The target is a bacterial DUF4276 family protein.

Target sequence: MSHHVDVILLCEDRQHAAFARRFLEKRGWNRKWMRVIISPGGSGSGEQFARENFPREIQQLRRRSASGMLVVMIDGDTSGPAARKRALDEACRKQGVEPRRADEAVAVFVPTWRIETWFAYLDGNNVNEEDRYPKKLPRQRACRSHVAKLVKMCEEQRLREPAPPSLQDACEEFNTRLLQRAKT

Starting minibinder sequence: NKYVQEVNGSIIEFIWDDLPGGRISLRIRVPDRGSIDREEILSNYEDMLDFQDDFVDDFIDRN

Every structure and binding outcome described here is predicted by computer rather than measured.

Problem: With the starting design as the template, what do D50P, Q52L and D54N do together?

Solution: They are predicted to weaken binding greatly, leaving no reliable pose. In the template's helix, Asp50 forms salt bridges with the target's Arg22, Arg141 and Arg144, Asp54 does so with Arg139 and Arg141, and Gln52 hydrogen-bonds to Arg31. Losing two negative charges and putting proline in a helix could both contribute.

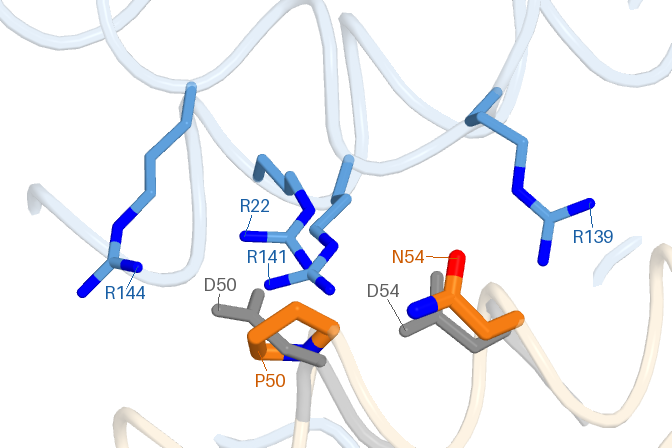
D50P and D54N overlaid on the template pose near Arg22, Arg139, Arg141 and Arg144, with old side chains gray, new ones orange and target residues blue. Each close-up shows one of several predicted models, with close polar atoms joined by dashes; the text goes by what most predictions agree on, which may be fewer bonds.

Problem: How does D58F, in the binder's helix, compare with the template?

Solution: It is predicted to be harmless but brings no gain, so the template stays. Asp58 pairs with the target's Arg139, whereas Phe58 finds no steady partner, and the binder's Asp57 stops packing against that arginine. The bridge may be dispensable because other binder carboxylates also reach Arg139.

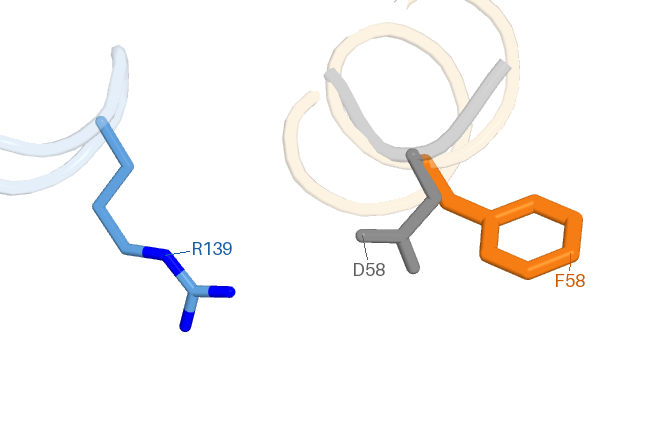
D58F beside the target's Arg139.

Problem: What follows from D61E, near the end of that helix?

Solution: The replacement is computed to be favorable and enters the template. Glu61 keeps the salt bridge that Asp61 makes with the target's Arg139, and the binder's Gln5 gains a hydrogen bond to the target's Arg14. The longer side chain may let the partners settle differently while staying paired.

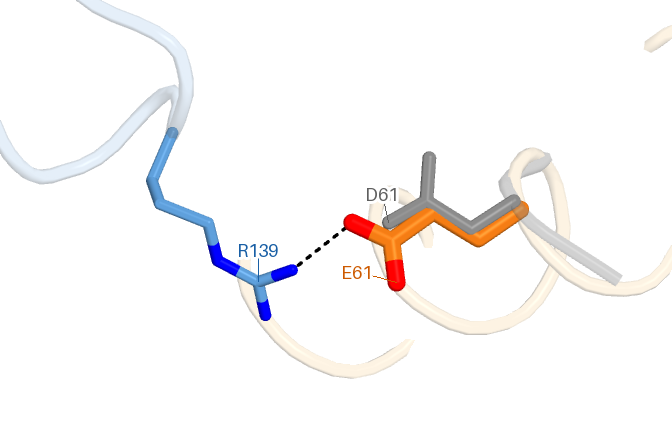
D61E with the target's Arg139.

Problem: How do the helix replacements Y45F, V56S and E61D fare?

Solution: This variant is far less likely to bind, by the model, and is dropped. Phe45 lacks the hydroxyl with which Tyr45 bonds to the target's Asn30, and serine offers less nonpolar surface than Val56, which rests against the target's Arg14. Asp61 merely restores the starting residue, so suspicion falls mainly on the other two.

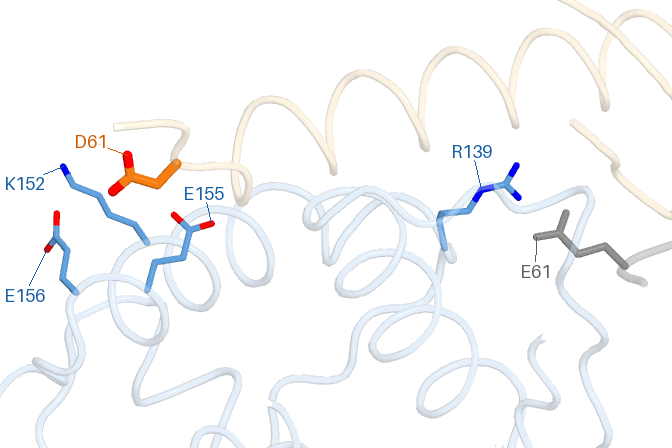
E61D overlaid on the template pose near the target's Arg139, Lys152, Glu155 and Glu156.

Problem: What is the effect of N8L, in a binder loop?

Solution: It is predicted to be very harmful and is not kept. Asn8 only grazes the target's Gly41, so its contacts do not explain why the variant has no dependable pose. Asparagine adopts turn conformations that leucine disfavors, and the binder's own fold may need that.

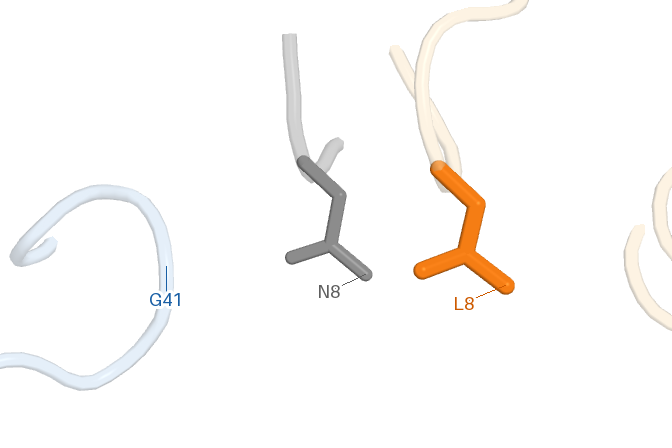
N8L overlaid on the template pose near the target's Gly41.

Problem: What happens with D53W, in the middle of the binder's helix?

Solution: The model predicts much weaker binding, and Asp53 stays. This aspartate bridges the target's Arg21, Arg22 and Arg31 and packs against Gln140. Tryptophan probably fails to dock convincingly because it puts a bulky, neutral ring where clustered arginines favor a compact anion.

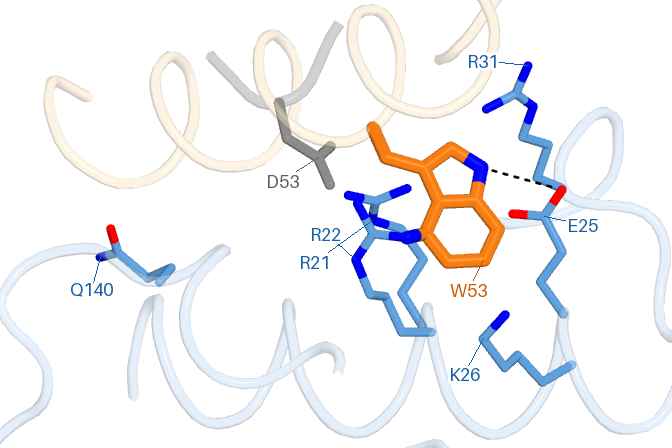
D53W among the target's Arg21, Arg22, Glu25, Lys26, Arg31 and Gln140.

Problem: How does Y3K, in the binder's first strand, affect the complex?

Solution: It is computed to be strongly unfavorable and is discarded. Tyr3 hydrogen-bonds to the target's Arg21 and lies against Arg31 and Met34. Lysine gives up the ring and brings positive charge toward two arginines, a plausible reason why no trustworthy pose emerges.

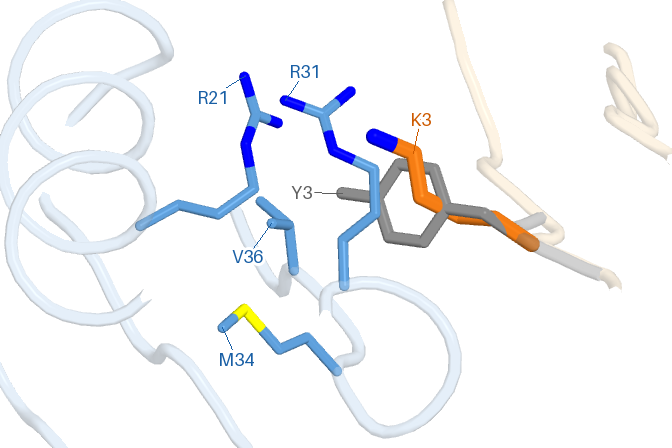
Y3K overlaid on the template pose near the target's Arg21, Arg31, Met34 and Val36.

Problem: What comes of combining I11T in the second strand with Q52M and I60V in the helix?

Solution: The combination is predicted to strengthen binding and becomes the template. Met52 packs against the target's Arg31 where Gln52 made a hydrogen bond, Val60 keeps Ile60's packing on Arg14, and neither residue at position 11 has a steady contact. The binder's Leu49 and Asp53 gain backbone hydrogen bonds to Arg22 and Gln140 respectively, and Asp57 gains a salt bridge to Arg14, while Gln5 loses its bond there. The helix may sit more snugly, but no single replacement can take the credit.

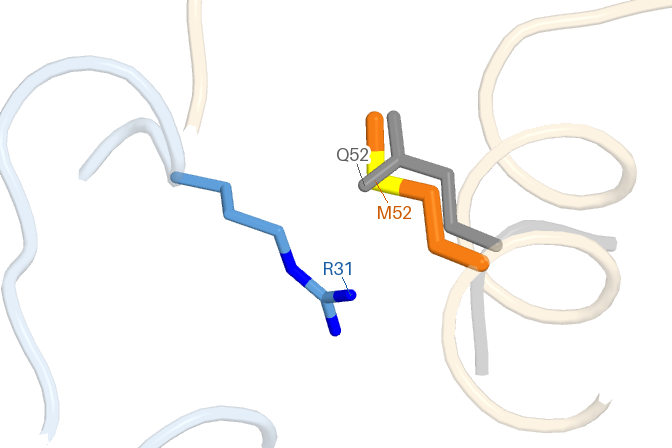
Q52M against the target's Arg31.

Problem: How do N8L, I15L and L49V perform in this round?

Solution: Together they are predicted to be very harmful, so the template stands. The binder's Asn8 and Ile15 have no steady target contacts, while Leu49 packs on the target's Arg31 and bonds through its backbone to Arg22. Valine is shorter and less suited to helices, but N8L alone may account for the result.

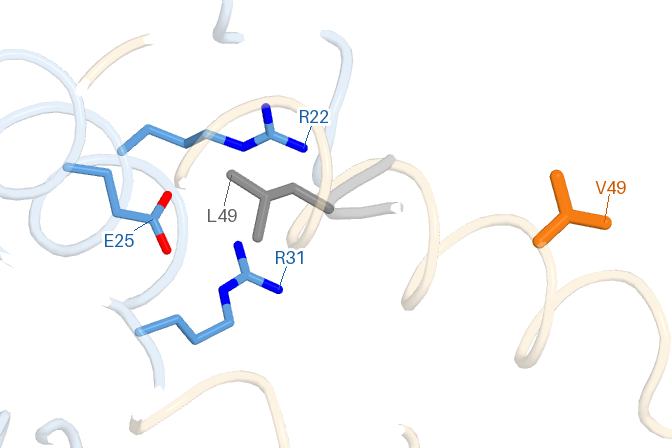
L49V overlaid on the template pose near the target's Arg22, Glu25 and Arg31.

Problem: What if N8L and L49V are joined by V30I, in the third strand?

Solution: Binding is again predicted to weaken sharply, and nothing is carried forward. The binder's Val30 has no lasting contact with the target, and isoleucine adds only one carbon. Its effect cannot be separated from those of the other two replacements.

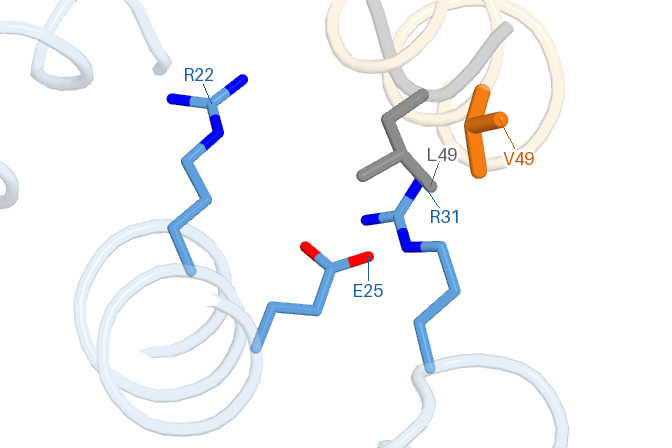
L49V with the target's Arg22, Glu25 and Arg31.

Problem: And if N8L and L49V come with S43A, in a loop?

Solution: This set is also computed to be highly unfavorable and is set aside. The binder's Ser43 has no steady target partner to lose. Since every L49V variant so far also carries N8L, none shows whether valine itself is tolerated.

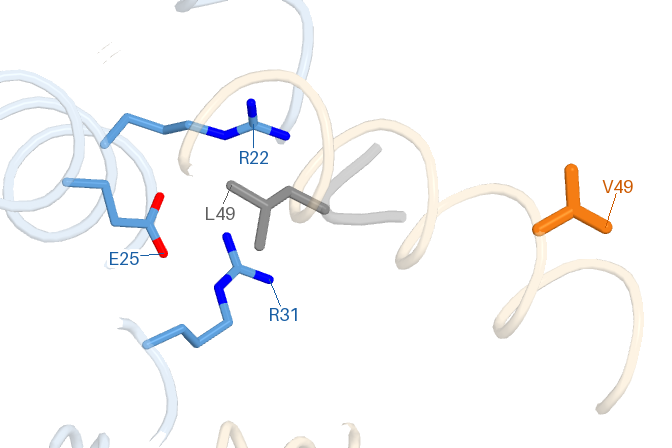
L49V laid onto the template pose beside the target's Arg22, Glu25 and Arg31.

Problem: What does N8L do by itself on the present template?

Solution: It makes the design far less likely to bind, by the model, so Asn8 remains. That residue has no steady target contact here, which again suggests a role in shaping the binder's loop. This replacement would suffice to explain the previous three rounds.

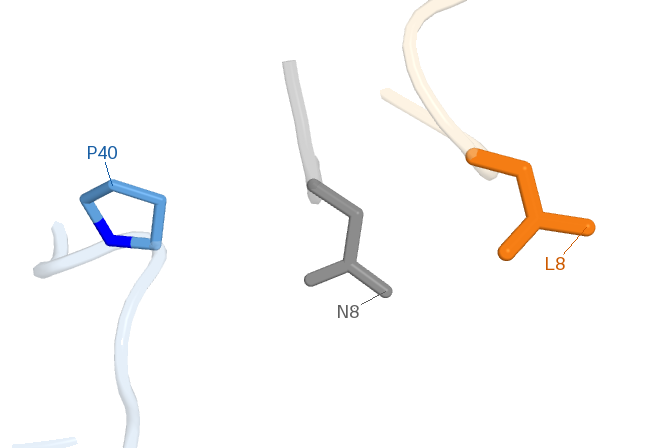
N8L overlaid on the template pose near the target's Pro40.

Problem: How do W16H in the second strand and D57P and D58S in the helix fare?

Solution: The three are predicted to weaken binding severely and are rejected. In the template, Trp16 packs against the target's Lys32, Asp57 bridges Arg14 and hydrogen-bonds to both the side chain and backbone of Gln140, and Asp58 pairs with Arg139. Since D58F was tolerated, the smaller ring at 16 and especially the helix-breaking proline at 57 are likelier causes.

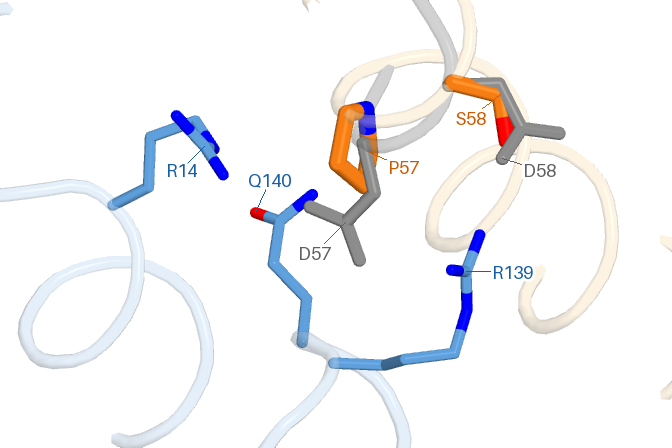
D57P and D58S overlaid on the template pose near the target's Arg14, Arg139 and Gln140.

Problem: What results from Q5R, N8L and M52V?

Solution: The outcome is computed to be very unfavorable, leaving the template unchanged. The binder's Gln5 brushes the target's Arg14, Arg21 and Gln140, where another arginine could be repelled, and valine may not reach Arg31 as Met52 does. With N8L present, neither idea is tested cleanly.

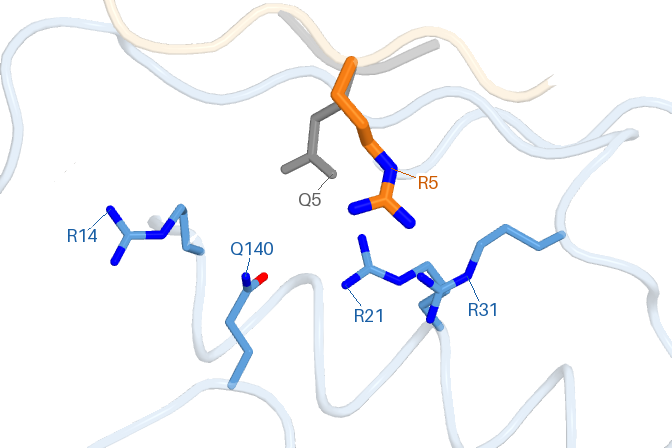
Q5R overlaid on the template pose near the target's Arg14, Arg21, Arg31 and Gln140.

Problem: What do E46A, D50V and D57E do to the binder's helix?

Solution: By the model, they make binding much less likely, and none is retained. Glu46 only skims the target's Arg144, but Asp50 forms salt bridges with Arg22 and Arg144 that valine cannot make. Glu57 keeps its charge, yet its extra length may upset Asp57's bonds to Arg14 and Gln140.

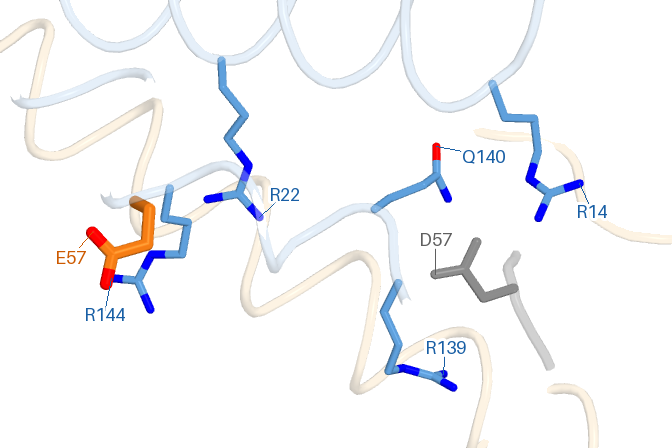
D57E overlaid on the template pose near the target's Arg14, Arg22, Arg139, Gln140 and Arg144.

Problem: How does the template respond to W16V, E46W and L49D?

Solution: This trio is predicted to be very harmful and is not adopted. Val16 offers the target's Lys32 far less surface than tryptophan, Trp46 adds bulk near Arg144, and Asp49 replaces the leucine packed against Arg31. The target's nearby Glu25 might also repel aspartate, though the individual effects are unresolved.

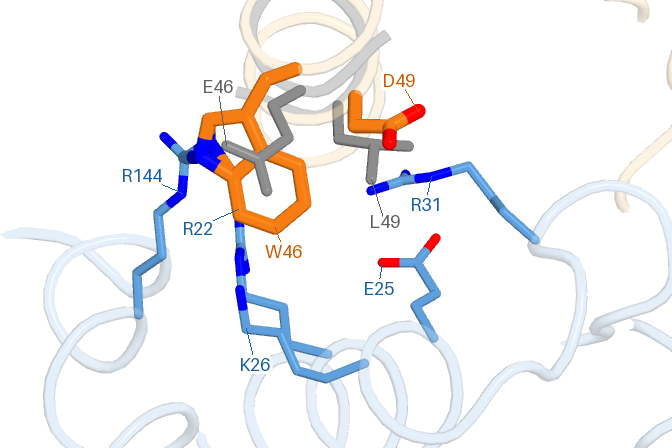
L49D and E46W near the target's Arg22, Glu25, Lys26, Arg31 and Arg144.

Problem: What does the single helix replacement L49Y do?

Solution: It is computed to be about neutral, so Leu49 stays. Tyr49 keeps the backbone bond to the target's Arg22 and the packing on Arg31, and adds packing on Glu25 and a hydrogen bond to Arg31's backbone. The binder's Glu46 takes over packing on Arg144 from Asp50, while Tyr45 loses its bond to the target's Asn30. Gains and losses appear to cancel.

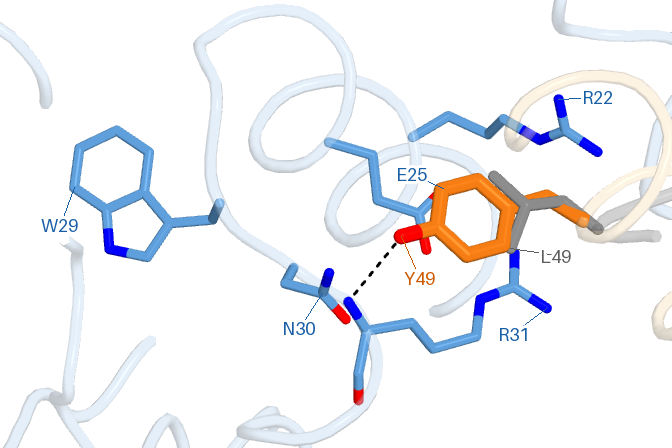
L49Y among the target's Arg22, Glu25, Trp29, Asn30 and Arg31.

The best design overall is the template from round eight, which carries I11T, Q52M, I60V and D61E and is predicted to bind better than the start.

Final sequence: NKYVQEVNGSTIEFIWDDLPGGRISLRIRVPDRGSIDREEILSNYEDMLDFMDDFVDDFVERN

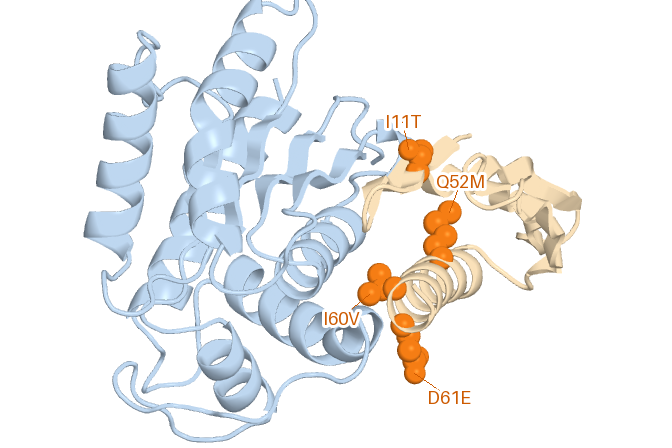
The final complex, with the target pale blue, the binder pale orange and side chains that differ from the start as orange spheres.

The predictions favor an acidic helix facing this target's arginines. The binder's Asp53, paired with Arg21, Arg22 and Arg31, has the clearest support. Asp50 serves Arg22 and Arg144, Asp54 serves Arg139 and Arg141, and Asp57 serves Arg14 and Gln140, although these three were changed only in combinations. Position 58 can do without its charge, and glutamate is preferred to aspartate at 61, even though its bridge to Arg139 is not among the final design's steady contacts.

Around these charges, the model favors aromatic and nonpolar packing: the binder's Tyr3 on the target's Arg31 and Met34, Trp16 on Lys32, leucine or tyrosine at 49 and Met52 on Arg31, and Val60 on Arg14. The predictions argue against lysine at 3, tryptophan at 53 and, despite the lack of steady contacts there, leucine at 8. Less directly, they also discourage prolines in the helix and removing its central carboxylates.